# Fitting a nanobody to the strand edge and helix of a universal stress protein

The site on this universal stress protein from a Peptococcaceae bacterium posed two chemical problems at once. An exposed strand offered backbone hydrogen bonds, while the helix beside it mixed hydrophobic and aromatic surface with charged side chains, and one nanobody had to accommodate both. All structures and binding outcomes here were computed, not measured.

Target sequence: MFHKILVATDGSENALRAARFALELWRLQPEAKVALIHVYSVTPYTSVPPEAPFLPSLEKFIEEKSRQILDNTAKILQEAGVKVETITAEGEPGRVICDYAKKHGYDHIVIGARGSGLAELLFGSVAEKVVHLASCPVAVVK

Starting nanobody: QVQLVESGGGLVQVGGSLRLSCVVSGSVYSMPHVGWYRQAPGKRREMVADIFESGSKVYAGSVKGRFTISRDNAKKTSYLQMNNVKPEDTGVYYCRLGDDNDYWGQGTQVTVSS

The two are predicted to dock like this:
Amino acid sequence: MFHKILVATDGSENALRAARFALELWRLQPEAKVALIHVYSVTPYTSVPPEAPFLPSLEKFIEEKSRQILDNTAKILQEAGVKVETITAEGEPGRVICDYAKKHGYDHIVIGARGSGLAELLFGSVAEKVVHLASCPVAVVK
Amino acid sequence: QVQLVESGGGLVQVGGSLRLSCVVSGSVYSMPHVGWYRQAPGKRREMVADIFESGSKVYAGSVKGRFTISRDNAKKTSYLQMNNVKPEDTGVYYCRLGDDNDYWGQGTQVTVSS
Repeated sequence: MFHKILVATDGSENALRAARFALELWRLQPEAKVALIHVYSVTPYTSVPPEAPFLPSLEKFIEEKSRQILDNTAKILQEAGVKVETITAEGEPGRVICDYAKKHGYDHIVIGARGSGLAELLFGSVAEKVVHLASCPVAVVK
Repeated sequence: QVQLVESGGGLVQVGGSLRLSCVVSGSVYSMPHVGWYRQAPGKRREMVADIFESGSKVYAGSVKGRFTISRDNAKKTSYLQMNNVKPEDTGVYYCRLGDDNDYWGQGTQVTVSS
């Protein structure tokens, strides 16, 4: 069944619905391990002309934002009694989610169909890439 | 055959810093995926950080913002920079190689004292 579940979150409403779906999976098998992963990238930020090199400020901003996203998403699971592990990653989201899941033996990935981008698309670019690259079942949650 | 050797452990004061190294040797063509784990007395071994061959980095939530994983491809070495250490960081730190062959180093002890 589901023994080790990796939930991807960018803090969007779709990601929160993905966490609620993972909660329902956990209720069917409460021995399952549940982890949340949030992937950030400095590359899009560094492509914007910076006013000055603020690498320590950028790291602190990314750390705080990532923590807020993980905390908000984790609350859904924690309030129901799930022990949830939180993970922060740097890289291309679809690739790093799948690499991490494979390396650490996750047997199910849960991800929102779209992020905080355009709602008119059937799948966001991250969800599409995860479905393409994953070596385990993927639940894409709308 | 592949070997991993950790070094850099020791006694460090709360709030202090320490840098661990993991040297990968043997039949490798490029810097492989390296993971760092730790085990406190009486606890299970837990993931701390990963660095993938792509350069992508992953951190456990408990160490993000305090620890930094890096690598030197020429030396086939991964580093774990531990800053602002806390008593809960005490444990034996292990590096782990890559994907299919589950190679581990011998571990290096880190002890955080007040």

Residues are numbered sequentially along each chain, not by an antibody scheme, and all edits were to the binder.

In the starting model, binder K57, Y59 and G61 made backbone hydrogen bonds with target E90, T88 and T86. On the target helix, D99 and Y100 lay against binder F52, K103 against binder H33 and R96, and H104 was hydrogen-bonded to binder Y37 and D50. This design was the first running best.

## Round 1: F52L/R96E

Variant F52L/R96E roughly matched the running best in predicted affinity. In CDR3, glutamate replaced an arginine that had crowded target K103 with like charge, and formed a salt bridge instead. Binder D50 also paired with that lysine, though binder G98 lost its hydrogen bond to it. In CDR2, leucine kept the phenylalanine's contact with target Y100 but traded D99 for V96. Gains and losses may have cancelled, and neither edit was kept.

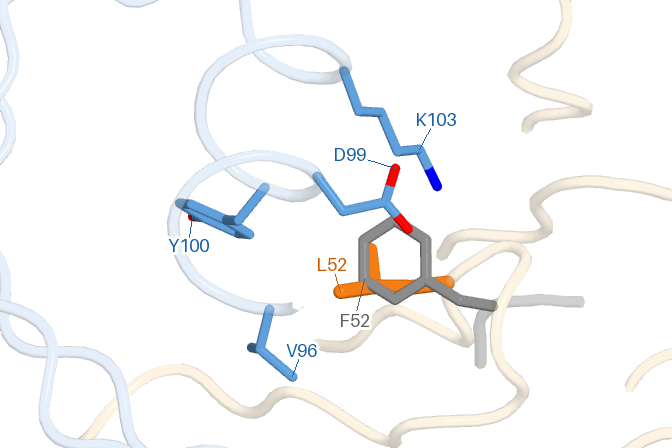
F52L beside target V96, D99, Y100 and K103, with the old side chain gray, the new one orange and target residues blue. In every panel, a dashed line is a polar contact in that particular model; the text counts only contacts that most of the models share.

## Round 2: V58I/R96F

The V58I/R96F variant was predicted to bind far less tightly than the running best. Binder V58, in CDR2, had rested against target A89 and Y100, and the variant could not be placed reliably on the target. Isoleucine may have overfilled that space, or phenylalanine may have been a poor neighbor for the charge of target K103.

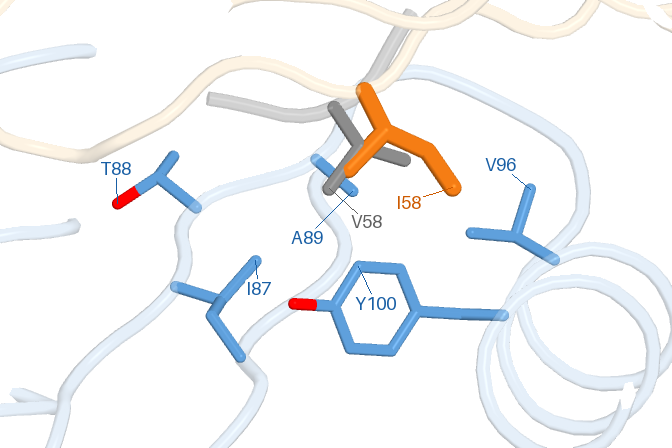
V58I near target I87, T88, A89, V96 and Y100.

## Round 3: H33R/Y59S

With H33R/Y59S applied, predicted binding fell sharply. No dependable complex emerged. Arginine put a positive charge in CDR1 where histidine had touched target K103, a plausible source of repulsion. Serine could in principle have kept the CDR2 backbone bond to target T88, but it removed a ring that may have supported the binder's strand.

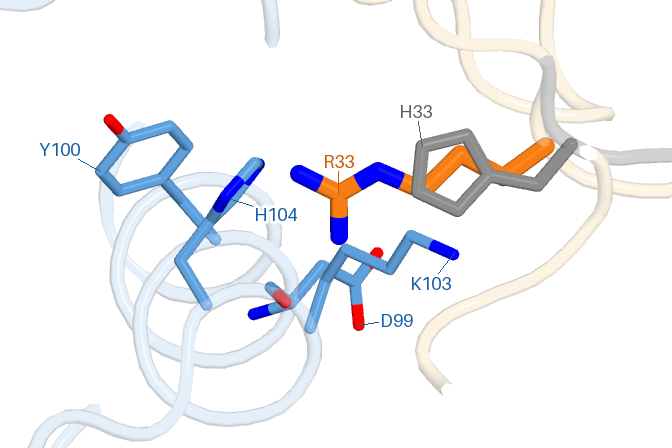
H33R laid onto the earlier design's pose, near target D99, Y100, K103 and H104.

## Round 4: Y59D/R96Y

The next change was Y59D/R96Y, and the computed outcome was a steep decline. The binding geometry was left uncertain. Aspartate generally favors strands less than tyrosine does, which could have disturbed the pairing with target T88. Tyrosine at binder position 96 removed the like charge beside target K103 without supplying an opposite one.

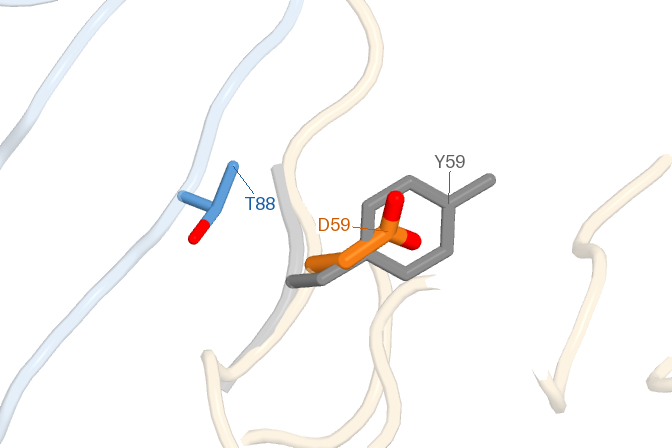
Y59D beside target T88.

## Round 5: S54N/V58A

The S54N/V58A variant showed improved binding in the prediction. Alanine still reached target A89 and Y100, as valine had. Asparagine just grazed target R95 from a CDR2 position that had made no steady contact, and binder R96 gained a hydrogen bond to the backbone of target K103. The smaller alanine may have let the surfaces settle together, although neither edit was tested alone. Both were carried into the new running best.

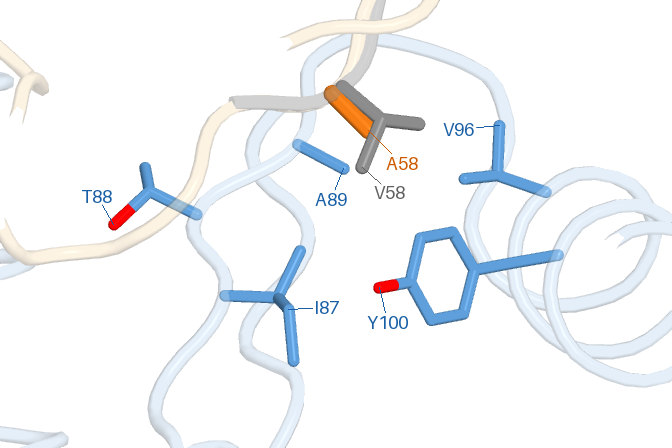
V58A near target I87, T88, A89, V96 and Y100.

## Round 6: F52Y/Y59K

Variant F52Y/Y59K had much lower predicted affinity than the running best. Lysine kept the backbone bond to target T88 and added a salt bridge with target E63. However, tyrosine at position 52 touched only target D99, giving up Y100, and binder K64 lost its hydrogen bond to target Y40. The added hydroxyl may have shifted the ring out of a close fit, and the new salt bridge did not rescue the pair.

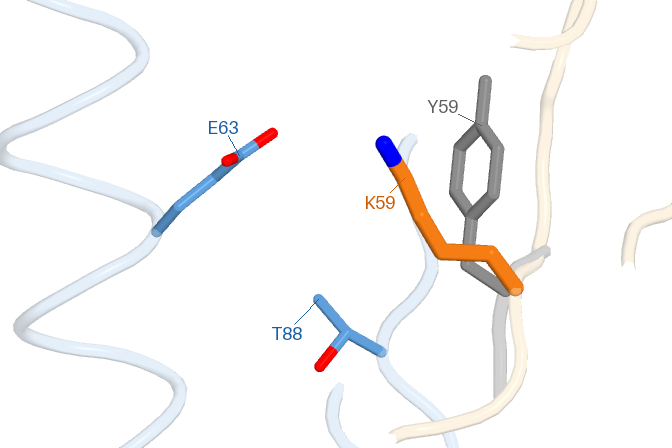
Y59K with target E63 and T88.

## Round 7: D50N/L97I

The D50N/L97I variant was expected to bind far more weakly than the running best. Its position on the target was unresolved. Binder D50, in CDR2, had hydrogen-bonded to target H104, and asparagine kept its shape while removing a negative charge near target K103. That seemed the likelier cause, since binder L97 had no steady target contact, but isoleucine could also have altered CDR3.

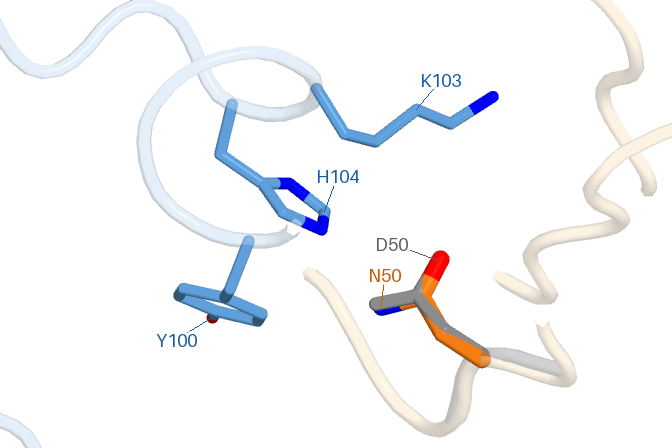
D50N laid onto the earlier design's pose, near target Y100, K103 and H104.

## Round 8: F52V/G98D

With F52V/G98D applied, modelled binding was greatly reduced. No convincing pose was found. Valine was probably too short to cover target D99 and Y100 as phenylalanine had. Aspartate replaced a flexible CDR3 glycine whose backbone had bonded to target K103, and its effect could not be separated from the loss of the ring.

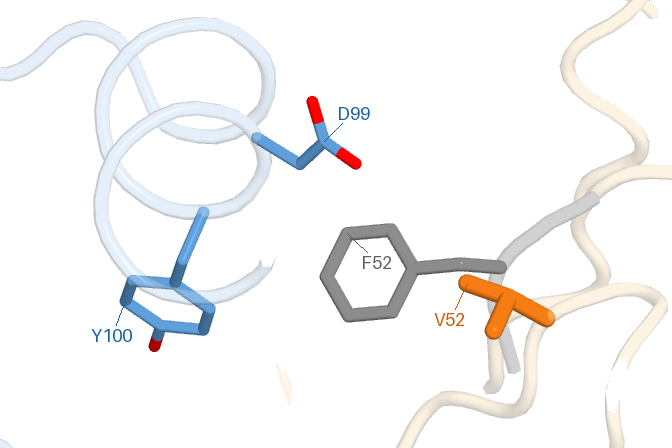
F52V beside target D99 and Y100.

## Round 9: K57T/N101R

The binder next received K57T/N101R, and the predicted result was a large decline. The complex could not be modelled with confidence. Binder K57 had paired with target E90 through its backbone, which threonine retained, but the positive charge near that glutamate was gone. Arginine added charge at a CDR3 position with no steady contact. The old contacts did not settle which mattered.

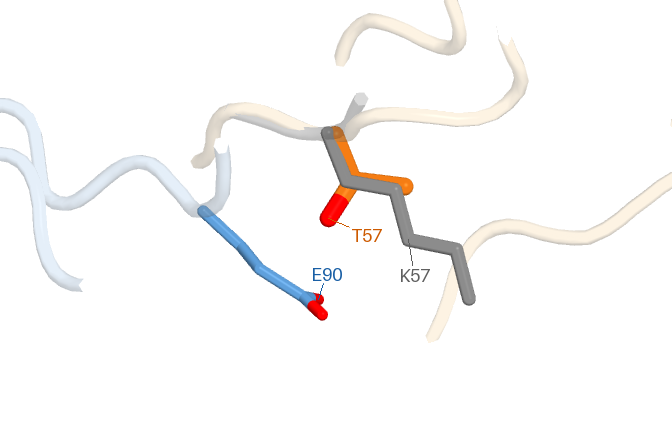
K57T laid onto the earlier design's pose, beside target E90.

## Round 10: F52T/D99Y

The F52T/D99Y variant showed much weaker computed binding. It had no reliable placement. Small, polar threonine probably left much of target Y100 uncovered. The binder's own D99, in CDR3, had only brushed target K103, but tyrosine removed a negative charge from that lysine's surroundings.

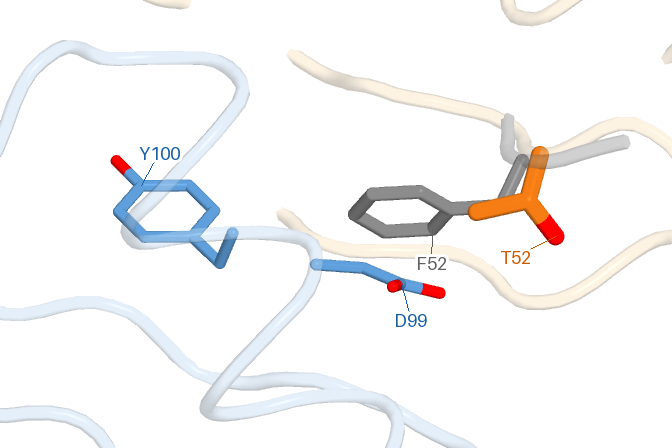
F52T laid onto the earlier design's pose, beside target D99 and Y100.

## Round 11: H33K/D99W

Variant H33K/D99W fell far below the running best in predicted affinity. Again the pose was uncertain. Both replaced residues had lain by target K103, and the edits added a positive charge there while exchanging an acid for a bulky ring. As in round 3, repulsion from binder position 33 was a reasonable but unisolated explanation.

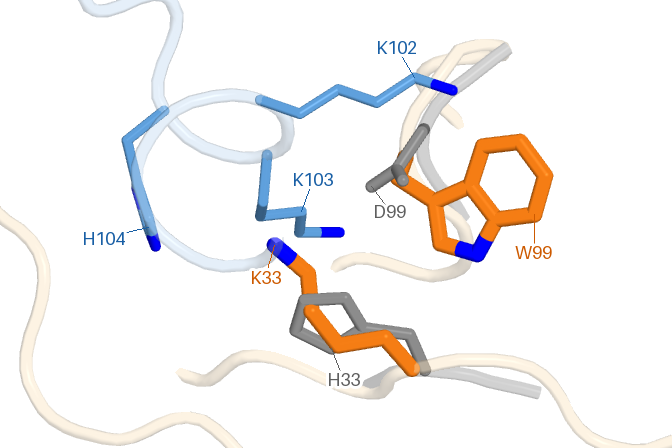
H33K and D99W laid onto the earlier design's pose, near target K102, K103 and H104.

## Round 12: N54E/A58L

The N54E/A58L variant was predicted to bind much less tightly than the running best. No trustworthy complex formed. Glutamate might have complemented target R95, which the asparagine had only grazed, but leucine added bulk where alanine met target A89 and Y100. Together with rounds 2 and 5, this suggested little spare room at binder position 58.

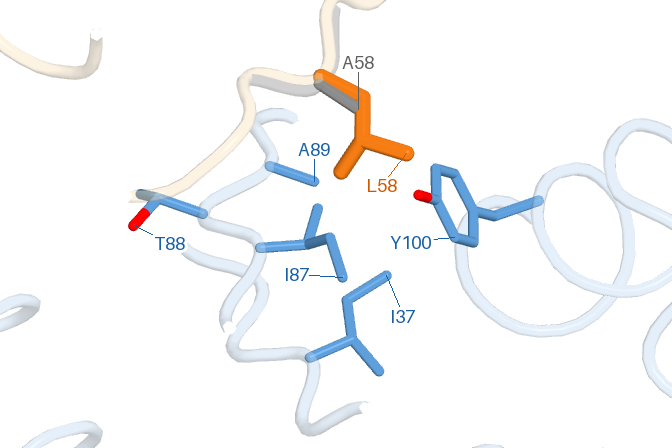
A58L laid onto the earlier design's pose, near target I37, I87, T88, A89 and Y100.

## Round 13: F52N/G98Q

With F52N/G98Q applied, expected binding dropped steeply. The variant found no well-defined position. Asparagine offered a small amide where an aromatic ring had covered target D99 and Y100, and glutamine may have constrained CDR3 near target K103. Like valine and threonine, asparagine probably supplied too little hydrophobic surface at position 52.

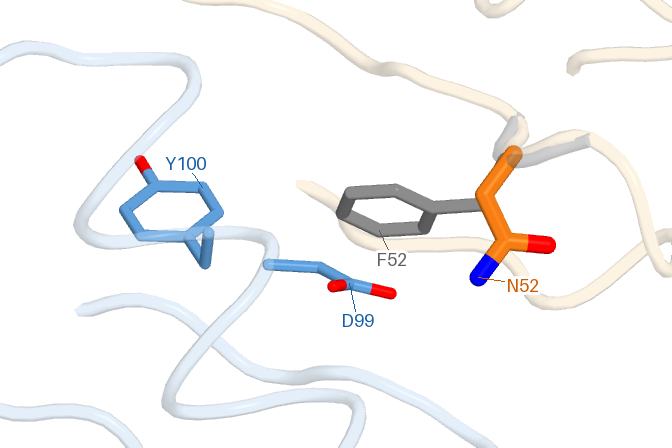
F52N beside target D99 and Y100.

## Round 14: M31R/R96E

The change M31R/R96E brought a large predicted improvement. Glutamate gave up the arginine's packing and hydrogen bond with target K103, but turned like charge into a salt bridge. Binder Y37 gained a hydrogen bond to that lysine, and binder F52 and S56 packed against target V96, while binder K64 lost its bond to target Y40. Position 31, in CDR1, made no steady contact before or after.

The charge reversal was the most natural explanation, though an indirect effect of M31R remained possible. The level result of round 1 could then mean that F52L had offset a similar gain. Both edits joined the running best.

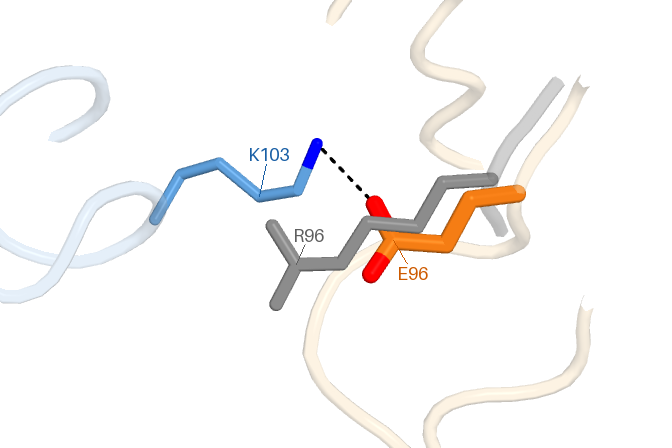
R96E beside target K103.

## Round 15: F52Y/S56V

The F52Y/S56V variant showed greatly reduced binding in the model. Valine touched target V96 from CDR2, as serine had. Tyrosine kept only target D99, losing V96 and Y100. Binder Y37 lost its hydrogen bond to target K103, although binder K64 regained its bond to target Y40. The same retreat from Y100 had occurred in round 6, which pointed toward the tyrosine's hydroxyl.

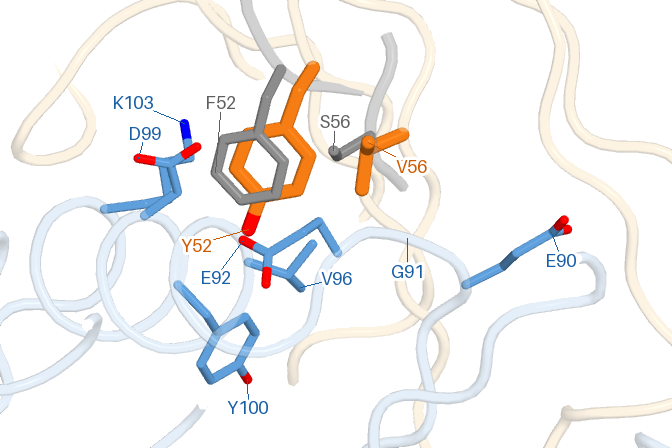
F52Y and S56V near target E90, V96, D99, Y100 and K103.

## Round 16: D50F/Y59K

Variant D50F/Y59K had far lower computed affinity than the running best. Phenylalanine packed against target K103 and H104 but could not replace the aspartate's hydrogen bond to H104. Lysine kept the backbone bond to target T88, this time without bridging to E63.

Elsewhere, binder M47 reached target I87, binder S56 left target V96 for the backbone of E90, and target K103 exchanged its bond with binder Y37 for a salt bridge with binder D102. These new contacts apparently did not repay the loss of the acid at 50, the tyrosine at 59, or both.

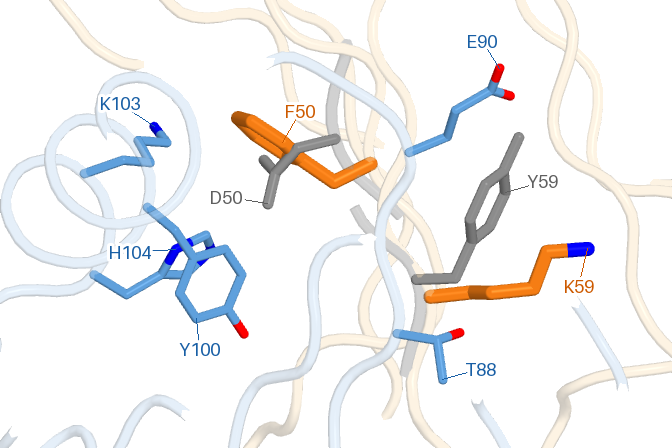
D50F and Y59K near target T88, E90, Y100, K103 and H104.

## Round 17: H33I/G98D

The H33I/G98D variant was predicted to bind more tightly than the running best. Isoleucine lay against target K103 as histidine had, and aspartate, like the glycine by then, touched it only lightly. Binder D50 and F52 gained packing against the lysine, and binder K64 bonded to the backbone of target E63.

Isoleucine may have suited the lysine's hydrocarbon stem while aspartate added nearby negative charge. The presence of G98D here also suggested that F52V had been the main liability in round 8. Both edits were kept.

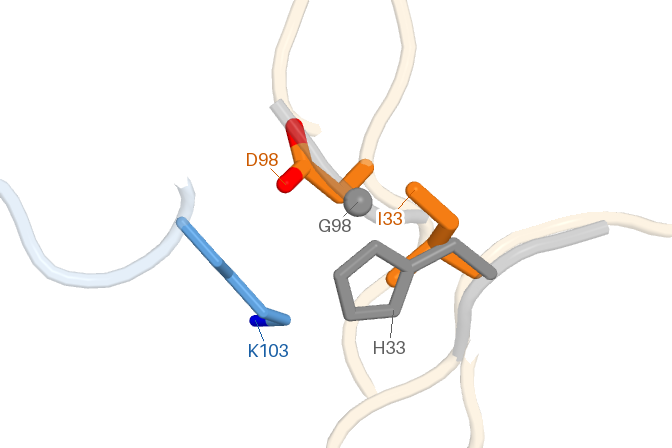
H33I and G98D beside target K103.

## What the target wants from a binder

The best design overall carried M31R/H33I/S54N/V58A/R96E/G98D. It had a confidently modelled interface and was predicted to bind far better than the start.

Final nanobody: QVQLVESGGGLVQVGGSLRLSCVVSGSVYSRPIVGWYRQAPGKRREMVADIFENGSKAYAGSVKGRFTISRDNAKKTSYLQMNNVKPEDTGVYYCELDDDNDYWGQGTQVTVSS

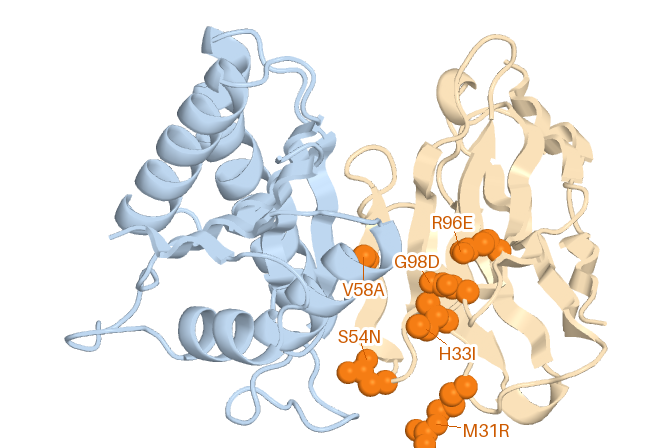
The final complex, with the target pale blue, the binder pale orange and the side chains that differ from the start as orange spheres.

The predictions favored surrounding target K103 with acids for its charge and hydrophobic side chains for its stem. Binder E96 and D50 formed the salt bridges, while I33 and F52 supplied packing. Binder D50 also hydrogen-bonded to target H104, next to binder M47. Variants that removed the acid at 50, put a positive charge at 33 or placed an aromatic ring at 96 all fared much worse.

Over target V96, D99 and Y100, the models favored phenylalanine at binder position 52. Leucine was tolerated alongside R96E, whereas tyrosine and the smaller residues appeared only in much weaker predicted binders. At position 58, facing target Y100, they favored alanine and argued against isoleucine or leucine.

Along the strand, they favored preserving the backbone bonds from binder K57, Y59 and G61 to target E90, T88 and T86, with lysine at 57 and tyrosine at 59 left in place. One like-charge pairing, binder R44 near target K33, remained untested. Because every edit came with a partner, these preferences are inferences from pairs.